# Mutating a minibinder against an actinomycete GNAT family N-acetyltransferase

Target sequence: MRRKRTAGASREPTPARGTLVHVSYDSPAARELTRALHAEQRATYGRADDPEATEPAEFAPPKGAFLVVVRPGGAALACGGWRTAAGATAEIKRMYVSPAARGHGLGSHILAALESDARSHGMTRVILETGVRNLAALALYTRRGYAPIAPYVAGRDPRVNRALGKPLVAGG

Starting binder, 82 residues: MTDEDYEKLKEKLGEDYDVKAALLLQHEEDGSLTLDLFIEVEDKDGKLYDFEYSLEDVESEDDFDKFDFDEIIDEVLEEVFN

The site comprised the target's strand A16–L20, neighboring V69, the loop G103–G105, and helical residues including S108, H109, R143 and R144. In the starting model, the binder's first strand paired with the target strand through backbone hydrogen bonds. Binder F38 lay against target H109, while binder E40 and D50 formed salt bridges with target R144.

All structures were modeled, and every binding effect is a prediction rather than a measurement. Mutations refer to the binder, and each step was compared with the parent sequence, the best design up to that point.

## 1. Q26I

On this prediction, Q26I weakened binding. Binder Q26, in the first strand, had rested against target L20. Isoleucine might have been expected to suit a leucine neighbor, but no reliable complex emerged to explain the loss.

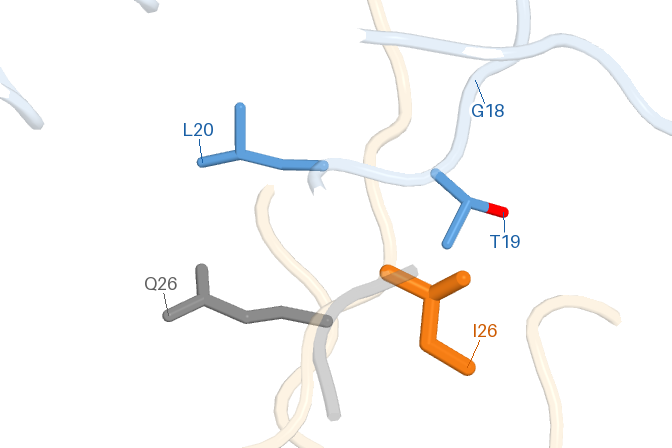
Q26I near target G18, T19 and L20, with the old side chain gray, the new one orange and target residues blue. These views use one predicted model apiece and draw its polar contacts as dashes; only those that persist from model to model count as bonds in the text.

## 2. L23Y/L25E

L23Y/L25E tended to worsen predicted binding. Both binder leucines had formed backbone hydrogen bonds with the target strand, and their neighbors included target R17 and T19, respectively. The variant could not be placed with confidence. Added bulk or charge may have disturbed the pairing.

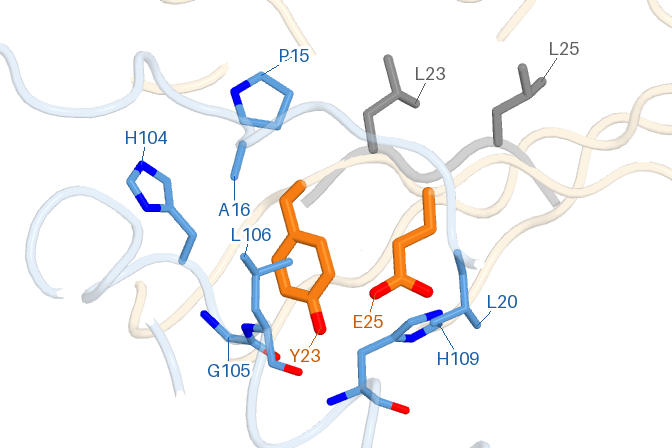
L23Y/L25E overlaid on the parent's pose, near target A16, L20, H104 and H109.

## 3. L23T/Q26R

Following L23T/Q26R, the target was predicted to be bound better, and the variant became the parent sequence. The pose shifted, with the paired strands sliding by about one residue. Binder T23 left the pairing to contact target H104, G105 and L106 and hydrogen-bond to H109. Binder R26 moved from touching target L20 to forming backbone bonds with G18 and L20. A small polar residue plausibly suited the space beside the histidine, although neither mutation was tested alone.

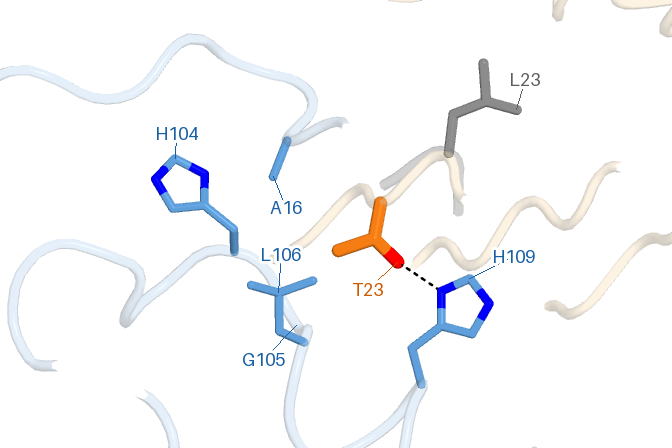
L23T near target H104, G105, L106 and H109, with the old binder overlaid on the new pose.

## 4. Y6D/L37P

The predicted consequence of Y6D/L37P was greatly weakened binding. Binder Y6, in the first helix, had lain against target P15, and binder L37, in the second strand, had grazed target H109. No dependable pose remained. Aspartate removed a ring suited to packing on proline, and proline lacks the backbone NH a strand needs, so either could have been responsible.

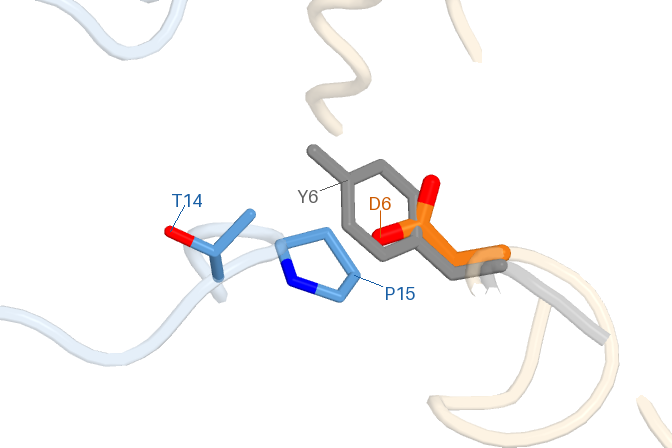
Y6D overlaid on the parent's pose, near target T14 and P15.

## 5. A21S/H27E

Modeling suggested that, upon A21S/H27E, the binder lost much of its affinity. In the first strand, binder A21 had touched target H104, while binder H27 had contacted target L20 and hydrogen-bonded to target H22. The variant's placement was uncertain, but more polar side chains may have suited these packing contacts poorly.

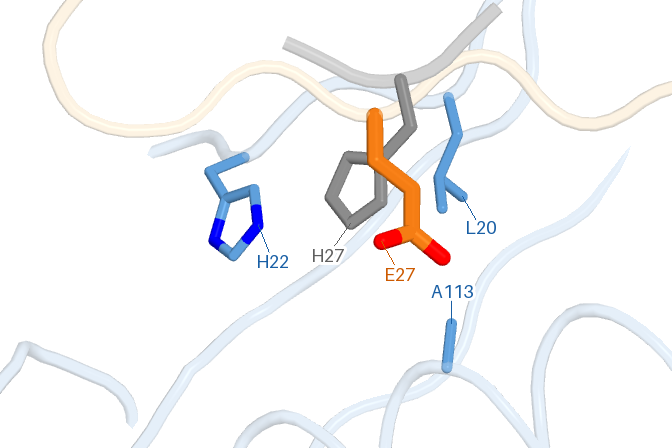
H27E overlaid on the parent's pose, near target L20, H22 and A113.

## 6. E40A

According to the prediction, E40A made the binder far worse at holding the target, and it left no trustworthy pose. Binder E40, in the second strand, had only brushed target S108 and R143, too little to explain the loss. Its negative charge may have complemented the nearby target arginines.

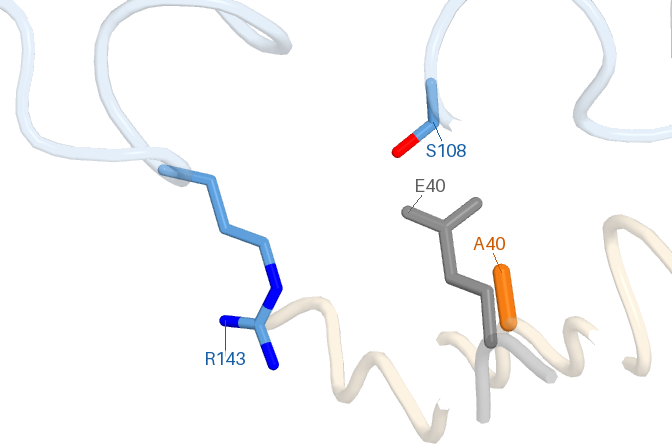
E40A near target S108 and R143.

## 7. A22S/D36S

On this prediction, A22S/D36S weakened binding. Binder A22 had contacted target P15 and formed backbone bonds with A16 and H104. In a shifted pose, binder S22 touched target A16 and hydrogen-bonded to H109, while binder T23 gave up its own bond to that histidine and rejoined the strand pairing. Position 36, in the second strand, lost its marginal contact with target H109. One hydrogen bond thus appeared merely to replace another.

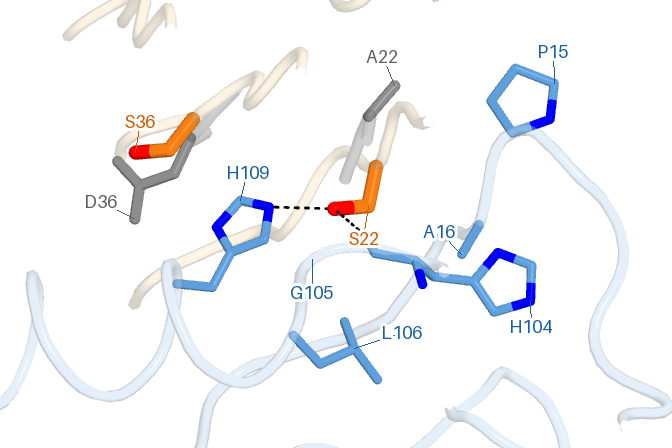
A22S/D36S near target P15, A16, H104 and H109.

## 8. A22E/E52H

A22E/E52H sharply worsened predicted binding, and the complex could not be modeled convincingly. Glutamate put a long, charged side chain where binder A22 had sat close to the target backbone. Histidine replaced the third-strand acid that had formed a salt bridge with target R144. Either change could have been costly.

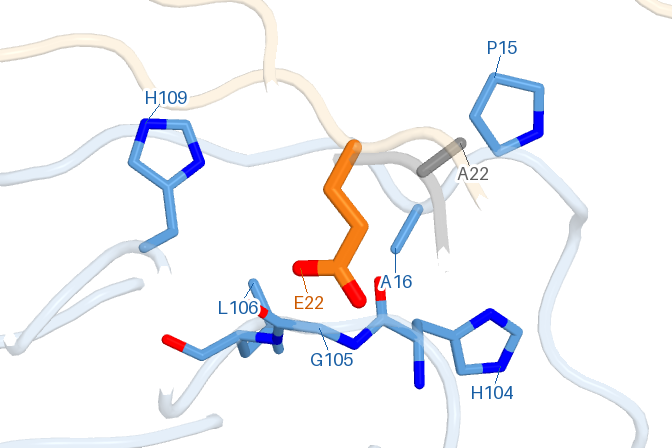
A22E overlaid on the parent's pose, near target A16, H104, L106 and H109.

## 9. L24S/L25A

Following L24S/L25A, the target was predicted to be bound far less well. Binder L24 had contacted target P15 and R17 while pairing with the target strand, and binder L25 had reached target G18, V69, L106 and H109. No credible pose was found, probably because shortening both leucines removed much of the hydrophobic contact.

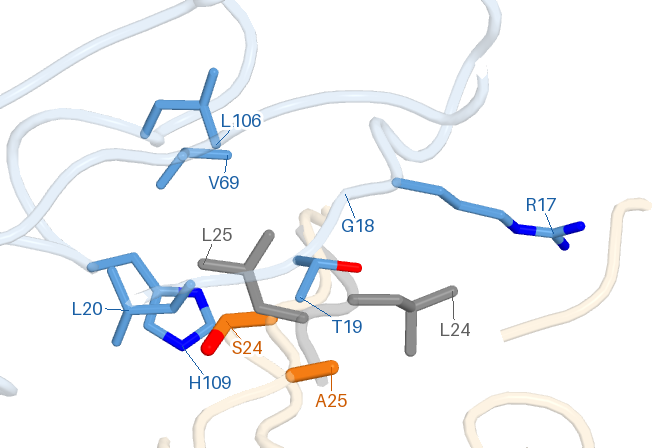
L24S/L25A overlaid on the parent's pose, near target R17, G18, V69, L106 and H109.

## 10. A22N

The predicted consequence of A22N was greatly strengthened binding, and the mutation entered the parent sequence. Alanine had offered only backbone hydrogen bonds and contact with target P15. Binder N22 nestled against target A16, L106 and H109, hydrogen-bonding to H109 and to the backbone of H104 and G105. The pose shifted, bringing binder K20 against target G103–G105, while binder T23 lost its contacts with target G105, L106 and H109. Asparagine's short amide can both donate and accept hydrogen bonds, which probably let it join the target's loop and helix at once.

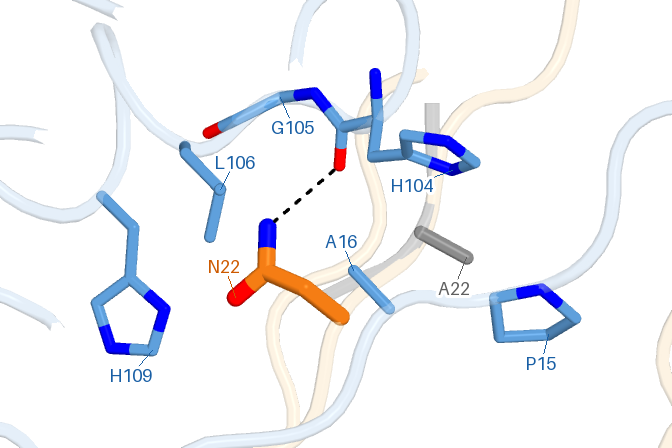
A22N near target A16, H104, G105, L106 and H109.

## 11. Y6F/G46V

Modeling suggested that, upon Y6F/G46V, the binder lost affinity. Binder F6 kept the tyrosine's contacts with target T14 and P15. In the third strand, however, binder V46 lost the backbone hydrogen bond that glycine had made to target R143. That was the likelier cause, perhaps because valine permits fewer backbone conformations.

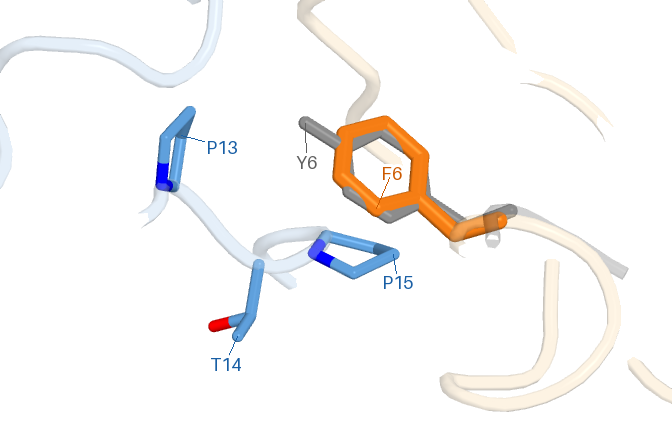
Y6F near target P13, T14 and P15.

## 12. K10Q/R26W

According to the prediction, K10Q/R26W made the binder worse at holding the target. Position 10, in the first helix, made no lasting contact in either form. Binder R26 had scarcely reached target L20, whereas W26 lay against both L20 and A113. Binder H27 also gained contacts, but binder E29 came close to target D117, and repulsion between these acids may have offset the extra packing.

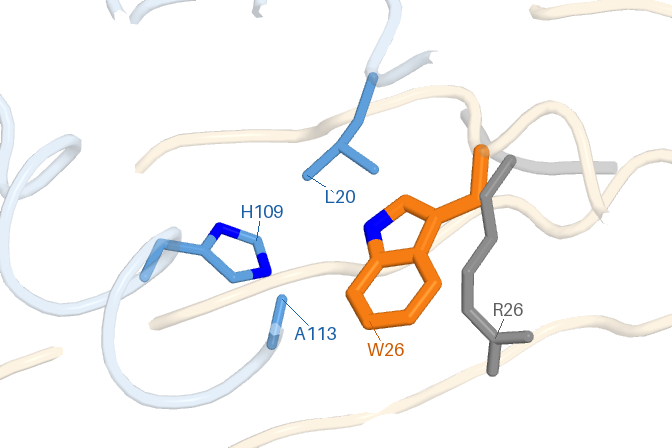
R26W near target L20, H109 and A113.

## 13. N22W/D36T

On this prediction, N22W/D36T weakened binding greatly. Binder W22 lost asparagine's hydrogen bonds to target H104, G105 and H109, instead touching P15 and pairing with A16. The pose shifted, and binder K20 left the target loop. Tryptophan was probably too large for the asparagine's niche, and closer contact between binder T36 and target H109 did not compensate.

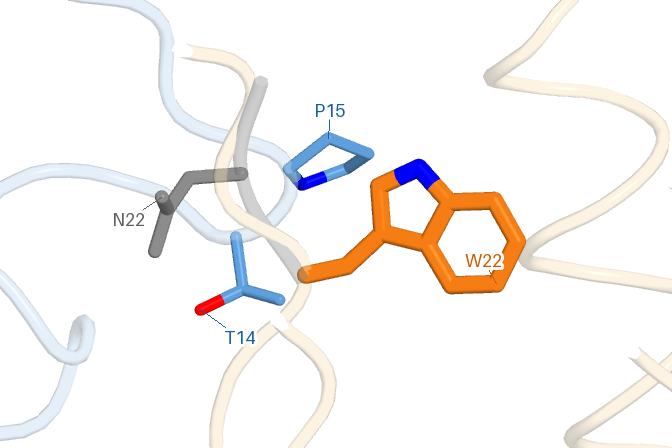
N22W near target T14 and P15, with the old binder overlaid on the new pose.

## 14. D3E/F38W

D3E/F38W tended to improve predicted binding, and both mutations were carried forward. Position 3, in the first helix, only skimmed target T14 and P15 before and after. Binder W38 kept phenylalanine's contacts with target S108 and H109 and also reached A112. Broader coverage of the target helix was the likelier source of the gain, although it was not isolated.

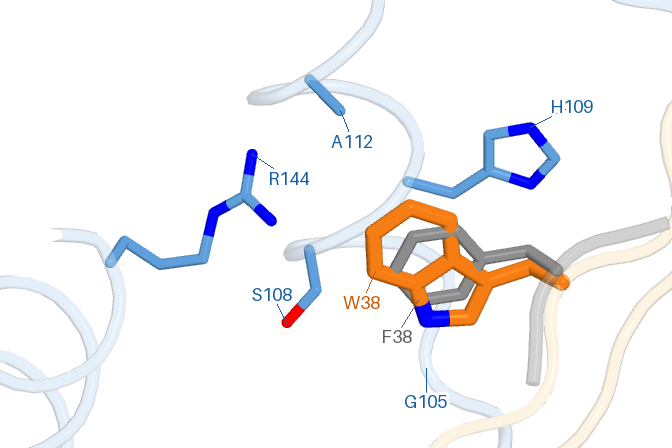
F38W near target S108, H109, A112 and R144.

## 15. K20H/L24M

Following K20H/L24M, the target was predicted to be bound less well. Binder H20 gained a hydrogen bond to the backbone of target G103 but lost lysine's contact with G105. Binder L24, in this pose, had lain among target G18, L20, V69, L106 and H109, and methionine no longer touched G18 or L106. Branched leucine may have filled this largely hydrophobic patch better.

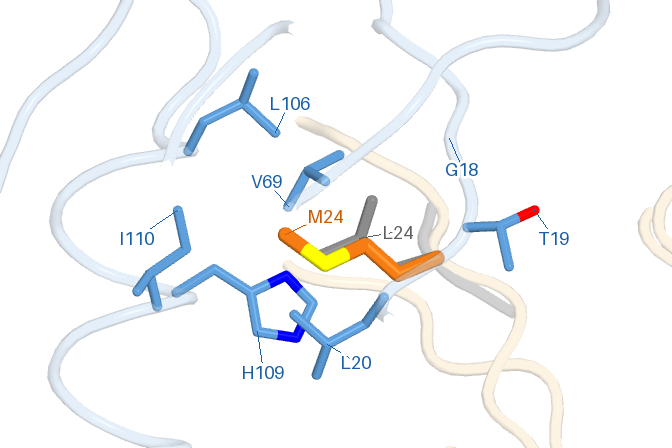
L24M near target G18, L20, V69, L106 and H109.

## 16. N22Q/W38F

The predicted consequence of N22Q/W38F was greatly weakened binding, with no reliable pose. Phenylalanine gave up the larger ring that had reached target A112, but it had already worked alongside binder N22 in step 10. Suspicion therefore fell mainly on glutamine, whose extra carbon may have carried the amide past target H104, G105 and H109.

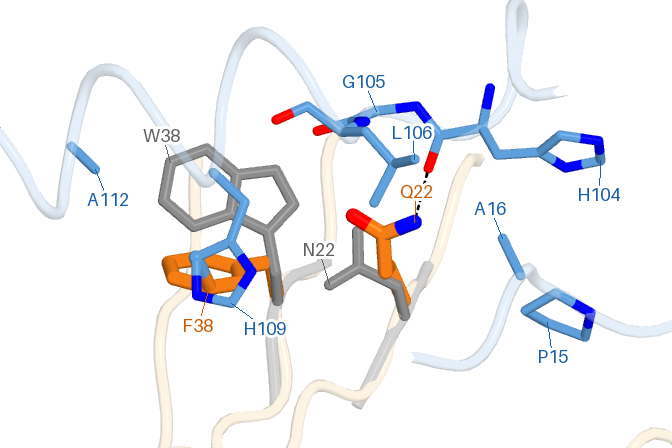
N22Q/W38F near target H104, G105, L106, H109 and A112.

## 17. K20L/N22H

Modeling suggested that, upon K20L/N22H, the binder lost much of its affinity. Binder H22 kept most of asparagine's contacts but not the hydrogen bond to the target G105 backbone. Binder L20 lost lysine's charge and its contact with target G105, while binder E61 gained a salt bridge with target R17. These modest changes did not fully explain so large a loss, though they suggested that the loop required a precise fit.

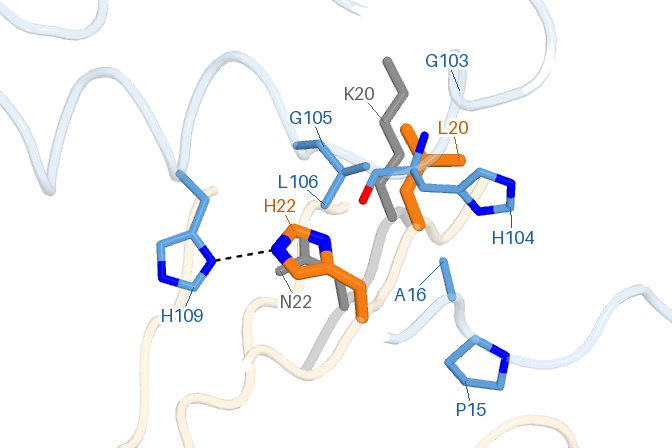
K20L/N22H near target G103, H104, G105 and H109.

## 18. R26Y/L48I

According to the prediction, R26Y/L48I made the binder worse at holding the target. Binder Y26 met target L20 more fully than arginine had, and binder I48, in the third strand, contacted target R143 as leucine had. Binder D36 and E40 gained polar contacts with target H109 and R143, respectively, while binder M1 left target P15. The contacts offered no clear explanation.

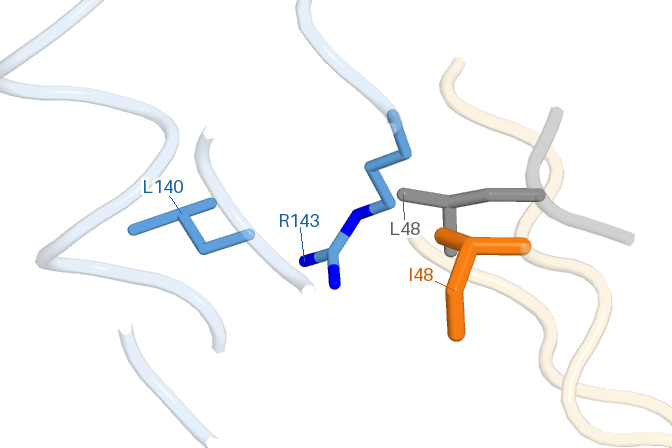
L48I near target L140 and R143.

## Final design and the target's preferences

The best design came from step 14 and carried D3E/A22N/L23T/Q26R/F38W. It had a confidently modeled interface and was predicted to bind far better than the starting binder.

Final sequence: MTEEDYEKLKEKLGEDYDVKANTLLRHEEDGSLTLDLWIEVEDKDGKLYDFEYSLEDVESEDDFDKFDFDEIIDEVLEEVFN

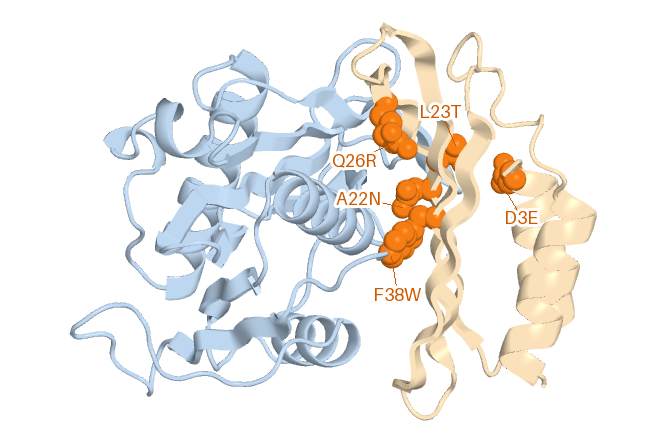
The final complex, with the target pale blue, the binder pale orange and side chains that differ from the start as orange spheres.

The predictions favored a binder strand paired with target A16, G18 and L20, here through the backbone of binder A21, T23 and L25. The clearest side-chain preference was asparagine at binder position 22, linking the target's H104–G105 backbone to H109. Beside it, the models favored lysine at 20 along the target loop and leucine at 24 against target L20, V69 and L106. They also favored aromatic rings at binder position 6, on target P15, and at 38, where tryptophan covered the target helix. Binder E40 and D50 supplied acids near the target's arginines, and binder G46 and L48 appeared worth retaining by target R143.

The predictions disfavored removing the acid at binder position 40, shortening the strand's leucines, or placing residues larger than asparagine at 22. Hydrophobic or aromatic replacements at 26 also fared poorly, even when they added contact. Most of these preferences rested on paired mutations and were less certain than those from A22N, E40A and Q26I.